The target is a rhodanese domain-containing protein from Eubacteriales, possibly a single domain of the full protein. The site on it spans helices, strands and loops, and mixes small nonpolar patches with polar and acidic side chains.

Target sequence: MYKTIPIQYLDQWLEQGYNGRIIDLRSPSSYCQGHISGAENYPFDELMDDPDLLDGSCPLLFYCTRGSESMLVCNLYYRKGYQVVNVANGLRFYRGKYLTDD

The binder is a nanobody with this starting sequence: EVQLLESGGGEVQPGGSLRLSCAASGFTVSSVYMHWYRQAPGKQREWVSTIYRRGKTEYAESVKGRFTISRDNAKNTLYLQMSSLRAEDTAVYYCARQLYGIPAKMVWGQGTLVTVKP

All structures and outcomes here are computed predictions, and none has been checked by experiment. Numbering is sequential along each chain, without an antibody scheme, and every replacement is in the binder.

At the start, binder Tyr33, His35, Tyr52 and Gln98 gather around target Pro28. Binder Tyr33 and Arg53 make polar contacts with target Glu46, while the CDR3 loop lies against target Glu40, Asn41 and Tyr42. This design is the first running best.

What does p.Tyr52Val + p.Lys105Arg do to it?

Prediction: The mutant is predicted to bind far worse. Tyr52 in CDR2 rests on target Pro28, while Lys105 in CDR3 has no lasting partner. Valine may lack the reach to cover the proline in this setting, but the mutant cannot be placed reliably, and neither replacement is tested alone.

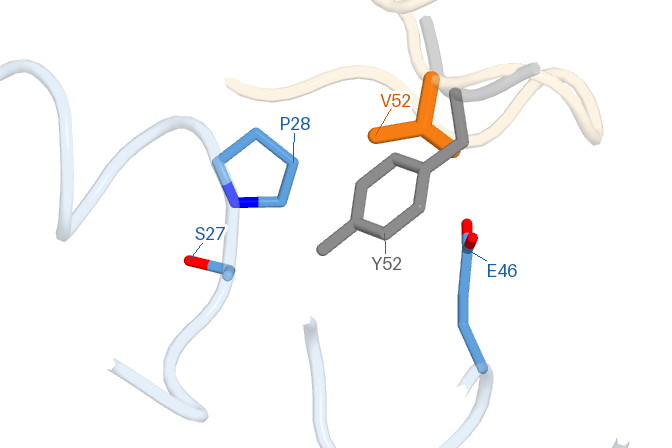
Close-up of p.Tyr52Val, with the old side chain gray, the new one orange, and target Ser27, Pro28 and Glu46 blue. Throughout, dashed lines are the polar contacts of just the one model drawn; the text goes by what most predictions agree on, which may be fewer bonds.

How does the starting design respond to p.Thr50Leu + p.Arg53Asp, both in CDR2?

Prediction: Predicted binding is weaker. Binder Thr50 only grazes target Pro28 and Ser29, whereas Arg53 forms a salt bridge with target Glu46. Aspartate would put like charges near each other, a plausible cost, though no dependable structure emerges to confirm it.

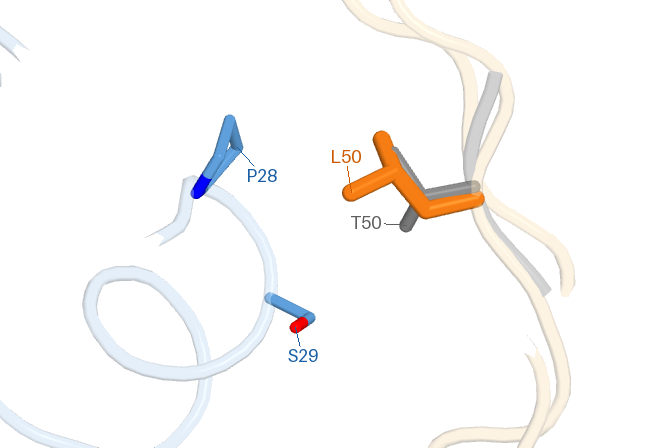
Close-up of p.Thr50Leu beside target Pro28 and Ser29.

What about p.Arg53Asn + p.Gln98Thr?

Prediction: The calculation strongly disfavors this pair. Neutral asparagine cannot keep the salt bridge to target Glu46. Binder Gln98, in CDR3, lies against target Pro28 and Cys32 and hydrogen-bonds to target Asn41, which the shorter threonine may not reach. The mutant's position is uncertain, so either loss could matter.

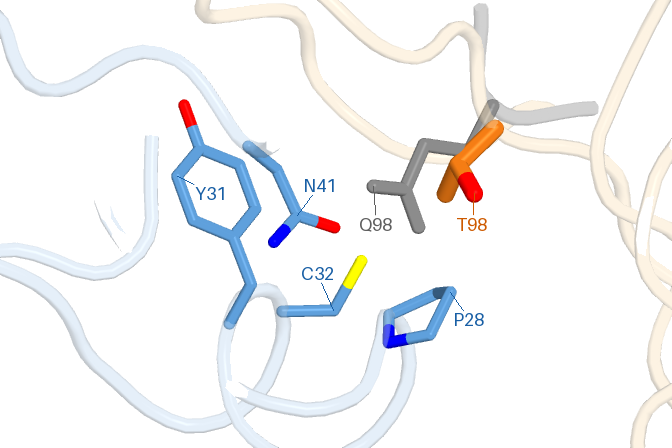
View of p.Gln98Thr with target Pro28, Tyr31, Cys32 and Asn41.

What happens when CDR3 takes p.Tyr100Lys + p.Ile102Leu?

Prediction: This mutant is predicted to bind far better and becomes the running best. Tyr100 packs against target Tyr42 and Leu53, whereas Lys100 only brushes target Glu40 and Tyr42. Ile102 hardly meets target Tyr31, but Leu102 settles on target Gly20 and Arg21.

The whole binder shifts. Its framework residues Tyr37 and Trp47 gain contact with target Cys32, and its His35 leaves target Pro28. Binder Gln98 gives up target Cys32 and its original hydrogen bond to target Asn41, moving against target Glu40. Leucine's shape may suit the surface around the glycine, and lysine's charge the nearby glutamate, but the credit cannot be divided.

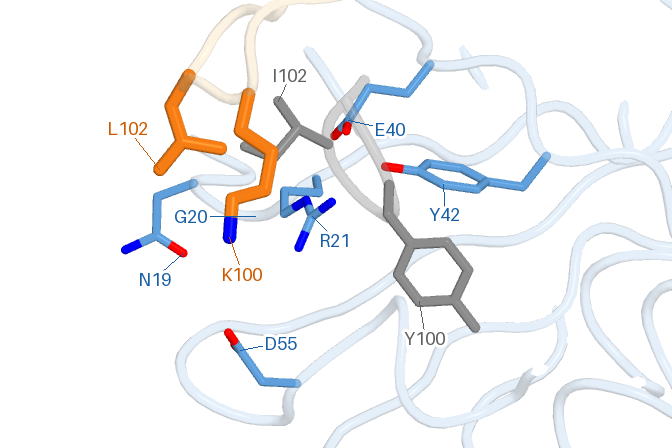
View of p.Tyr100Lys + p.Ile102Leu near target Gly20, Arg21, Glu40 and Tyr42, with the old binder overlaid on the new pose.

With Lys100 and Leu102 carried forward, how does p.Tyr52Arg + p.Lys56Arg + p.Leu102Arg fare?

Prediction: It is predicted to destabilize the complex greatly. Where Tyr52 skims target Pro28, Arg52 packs against it and forms salt bridges with target Asp45 and Glu46. Binder position 56, previously free, just reaches target Asp45, and binder Arg54 pairs with target Asp49. However, the pose shifts: position 102 leaves target Gly20 and Arg21 for Glu40, and binder Gln98 loses that glutamate and trades the backbone of target Asn41 for its side chain. The disturbance to CDR3 may outweigh the added salt bridges.

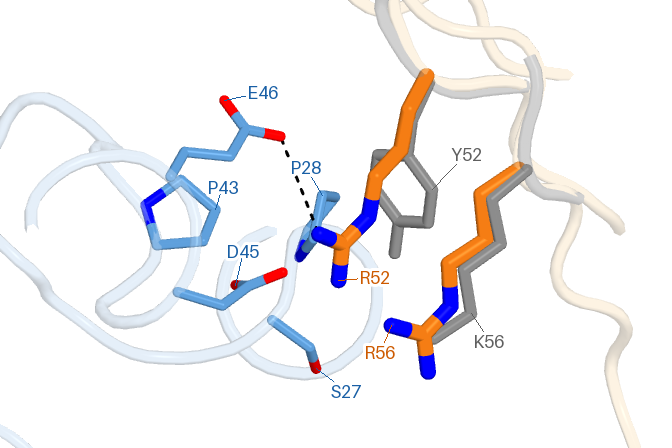
Overlay showing p.Tyr52Arg + p.Lys56Arg with target Pro28, Asp45 and Glu46.

What does p.Tyr52Val + p.Lys105Arg do on the current running best?

Prediction: Predicted binding is again much weaker. Binder Tyr52 now touches target Pro28 only lightly and binder Lys105 remains unengaged. The mutant has no trustworthy pose, and these sparse contacts do not explain the drop.

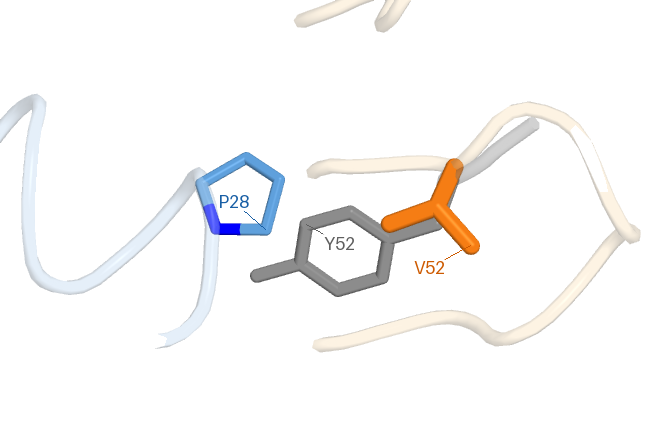
Overlay showing p.Tyr52Val beside target Pro28.

How does p.Tyr52Ser + p.Leu102Arg compare?

Prediction: The mutant is strongly disfavored by the calculation. Ser52 loses the light touch on target Pro28. Arg102 keeps leucine's contacts with target Gly20 and Arg21, adds target Cys58, and hydrogen-bonds to the backbone of target Asn19. More contacts need not help: a positive charge beside target Arg21 may be costly, although the serine could also contribute.

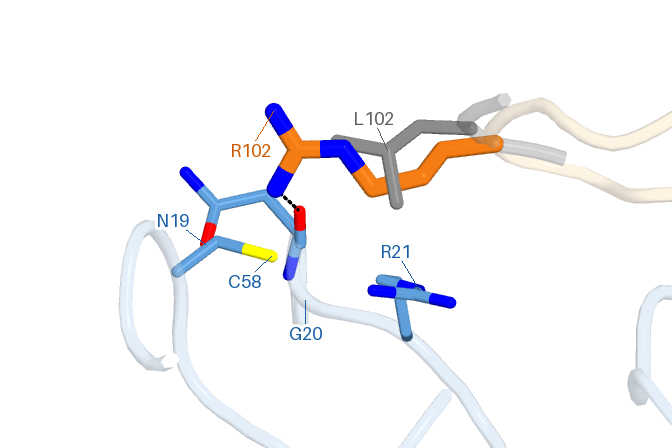
Close-up of p.Leu102Arg with target Asn19, Gly20, Arg21 and Cys58.

What follows from p.Tyr33Gln + p.Gln98Asn?

Prediction: This pair is predicted to bind far worse. Tyr33 in CDR1 leans on target Pro43, while binder Gln98 lies along target Glu40 and Asn41 and hydrogen-bonds to the latter's backbone. Asparagine has the same amide on a shorter stem and might miss that bond, but the new contacts are unresolved.

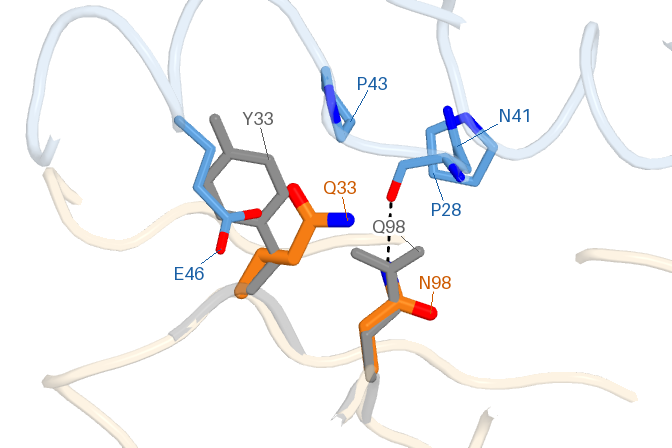
Overlay showing p.Tyr33Gln + p.Gln98Asn with target Pro28, Asn41, Pro43 and Glu46.

Which way does p.Arg54Tyr + p.Pro103Thr go?

Prediction: Predicted binding is far weaker. Arg54 in CDR2 has no steady partner, and Pro103 in CDR3 sits against target Gly38. No clear binding mode emerges. Losing a positive charge near an acidic surface is one possible cause, and altering the loop is another.

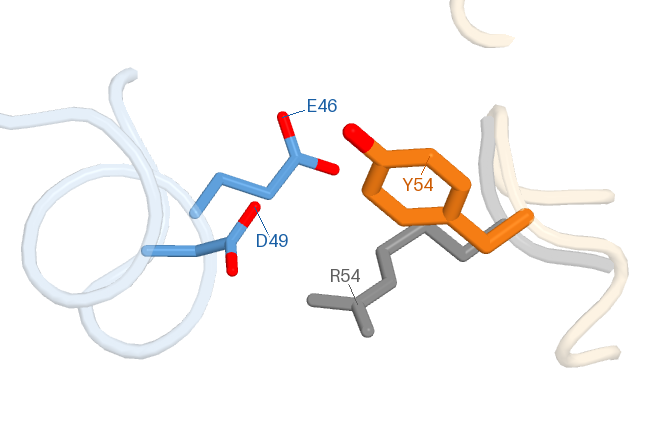
Overlay showing p.Arg54Tyr with target Glu46 and Asp49.

And p.Arg54Lys + p.Ala104Gln?

Prediction: The calculation disfavors it by a wide margin. Lysine preserves the charge at the unengaged position 54. Binder Ala104 fits against target Glu40, where glutamine may be too bulky, though without a reliable pose this remains a guess.

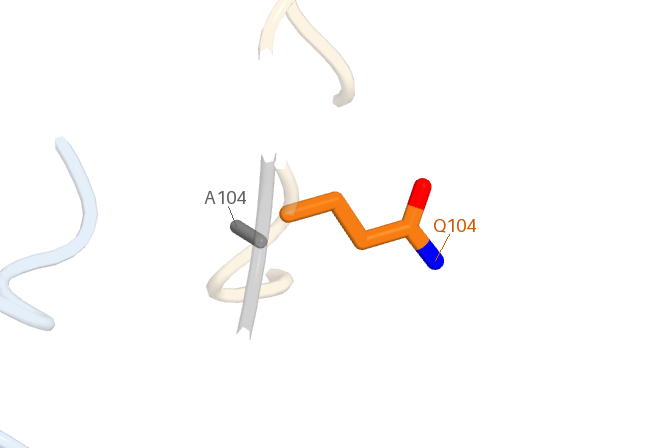
Overlay showing p.Ala104Gln, with no target residue close enough to draw.

What is the effect of p.Tyr52Phe + p.Arg54Glu + p.Leu102Ile?

Prediction: The mutant is predicted to bind much worse. Phenylalanine removes a hydroxyl near target Pro28, and glutamate reverses a charge near the target's acidic patch. Isoleucine branches closer to the backbone than leucine and may fit target Gly20 and Arg21 less well. The mutant's placement is too uncertain to distinguish these effects.

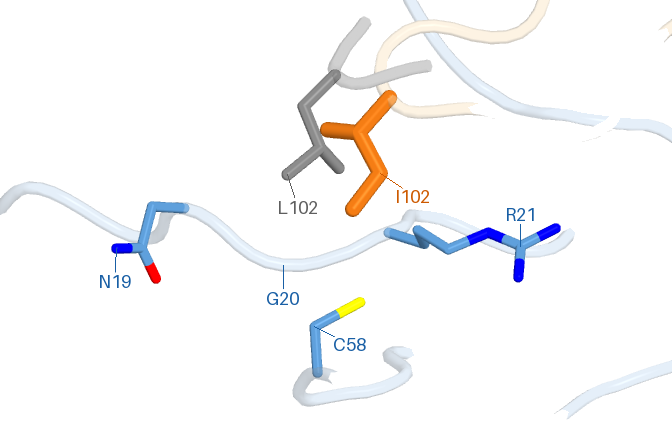
Close-up of p.Leu102Ile with target Asn19, Gly20, Arg21 and Cys58.

How does the complex respond to p.Thr50Gly + p.Tyr52Trp + p.Pro103Gly?

Prediction: These replacements are predicted to destabilize it. Trp52 spreads over target Pro28, Pro43 and Glu46, where tyrosine only skims Pro28. Meanwhile, Gly50 loses a faint contact with target Pro28 and Gly103 lets go of target Gly38. The glycines' lost packing and added flexibility may offset whatever the larger ring offers.

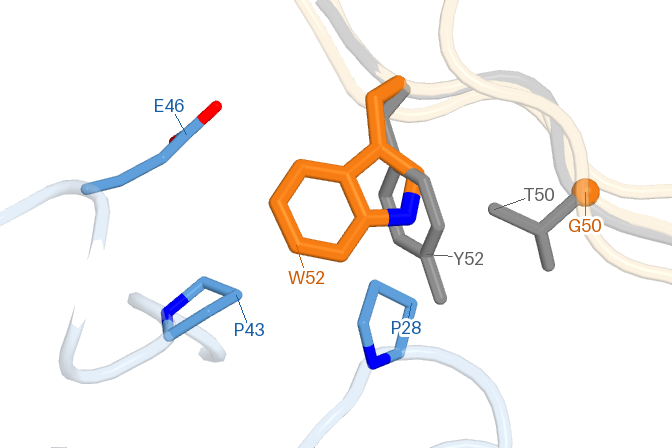
Overlay showing p.Thr50Gly + p.Tyr52Trp with target Pro28, Pro43 and Glu46.

What does p.Lys56Arg + p.Glu58Leu do in CDR2?

Prediction: It is predicted to bind worse. Unlike the lysine, Arg56 forms a salt bridge with target Glu46. Leu58 turns a glancing contact with target Pro28 into packing, and binder Arg54 pairs with target Asp50. These gains do not account for the outcome.

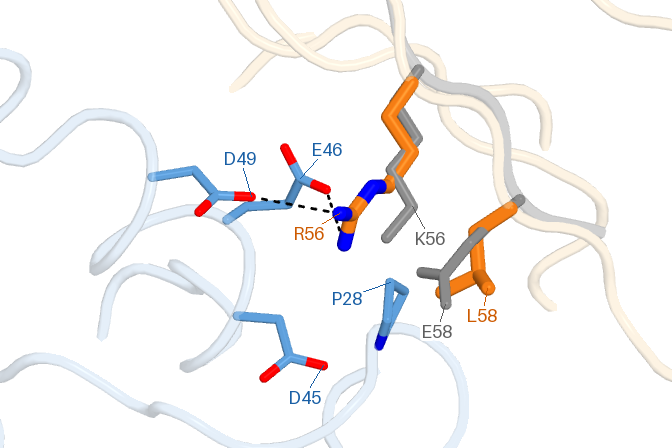
Close-up of p.Lys56Arg + p.Glu58Leu with target Pro28, Asp45, Glu46 and Asp49.

Where does p.Arg53Phe + p.Arg54Ile + p.Leu102Tyr lead?

Prediction: Predicted binding is much weaker. Neither binder arginine has a steady contact in the running best, but removing both may reduce attraction to the acidic site. Tyrosine may also be too large for leucine's place on target Gly20 and Arg21. There is no settled pose to test either idea against.

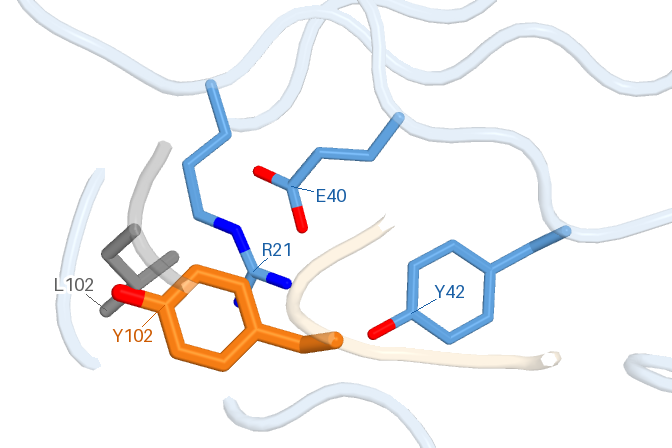
Overlay showing p.Leu102Tyr with target Arg21, Glu40 and Tyr42.

What comes of p.Val29Leu + p.Pro103Asn + p.Lys105Arg?

Prediction: The calculation favors this mutant, which becomes the running best. Position 29 in CDR1 stays off the target. Asn103 touches target Gly38 more lightly than proline does, and Arg105 just reaches target Asp102, which lysine does not. The backbone of binder Gly101 gains a hydrogen bond to target Glu40. A small adjustment of CDR3 may be responsible, though no single replacement can claim it.

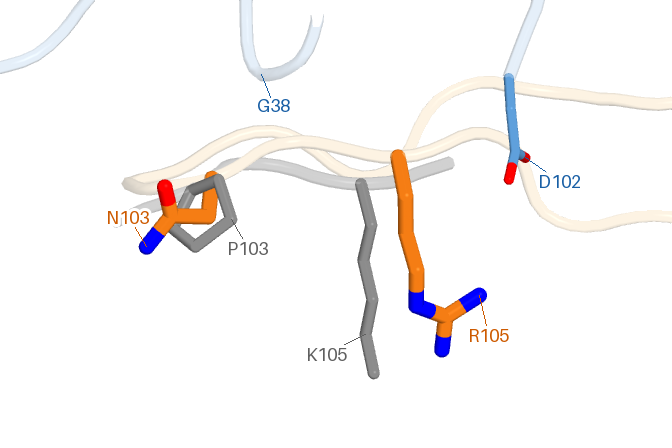
Close-up of p.Pro103Asn + p.Lys105Arg with target Gly38 and Asp102.

With those three replacements kept, how does p.Tyr52Leu + p.Asn103Gly fare?

Prediction: It is predicted to bind far worse. Leu52 retains tyrosine's packing on target Pro28 and adds target Glu46, and binder Thr50 also closes on that proline. Gly103 loses touch with target Gly38. As before, glycine may loosen CDR3, although its effect is not isolated.

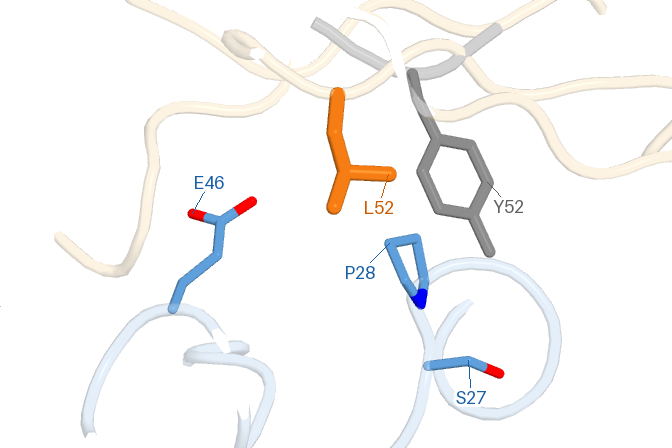
Close-up of p.Tyr52Leu with target Ser27, Pro28 and Glu46.

What happens with p.Tyr33Asp + p.Tyr52Val?

Prediction: Predicted binding is stronger, and this mutant becomes the running best. Val52 still packs against target Pro28. Tyr33 covers target Pro28 and Pro43, whereas Asp33 only grazes target Pro28 and Asn41, and binder Gln98 loses its packing on target Glu40. The contacts do not explain the gain. Val52 with Arg105 is disfavored in earlier backgrounds, so its effect appears to depend on the surrounding residues.

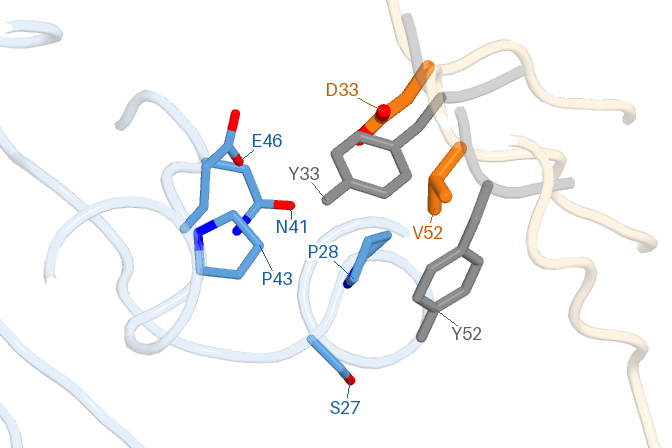
Close-up of p.Tyr33Asp + p.Tyr52Val with target Pro28, Asn41, Pro43 and Glu46.

The overall best carries p.Val29Leu + p.Tyr33Asp + p.Tyr52Val + p.Tyr100Lys + p.Ile102Leu + p.Pro103Asn + p.Lys105Arg and is predicted to bind far better than the start.

Final sequence: EVQLLESGGGEVQPGGSLRLSCAASGFTLSSVDMHWYRQAPGKQREWVSTIVRRGKTEYAESVKGRFTISRDNAKNTLYLQMSSLRAEDTAVYYCARQLKGLNARMVWGQGTLVTVKP

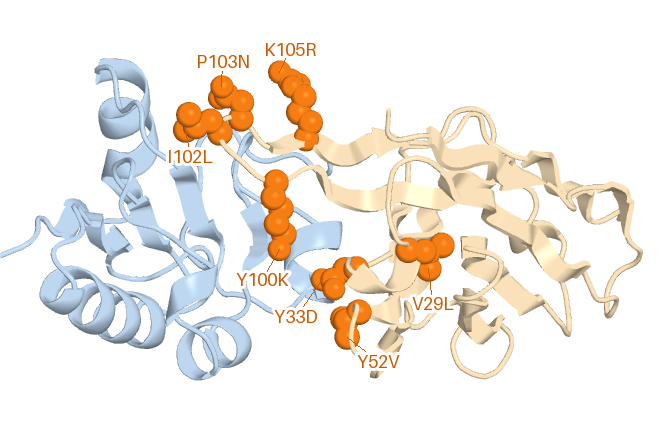
The whole final complex, with the target pale blue, the binder pale orange, and side chains that differ from the start as orange spheres.

The predictions favor a binder whose CDR3 follows the target from Gly38 to Tyr42. In the confidently modelled final interface, binder Gln98 has the length to hydrogen-bond to target Tyr31 and the backbone of target Ala39 and Asn41. Binder Lys100 lies across target Glu40 and Tyr42, the small Gly101 and Ala104 bond through their backbones, and nonpolar Leu102 covers target Gly20 and Arg21.

Elsewhere, the binder's aromatic His35, Tyr37 and Trp47 surround target Cys32, and its Val52 offers a nonpolar surface to target Pro28. Binder Glu58 hydrogen-bonds to target Ser29. Binder Arg53 and Arg45 pair with target Glu46 and Asp101, respectively, while binder Met106 and Trp108 hold the target's C-terminal end.

The calculations disfavor mutants that shorten binder Gln98, replace Leu102, enlarge Ala104, put glycine at 103, or remove Arg53 or Arg54, although each of these comes with other replacements. Extra salt bridges or bulk in CDR2 do not ensure better predicted binding. What the predictions seem to favor most is a well-seated CDR3, with each replacement judged alongside its neighbors.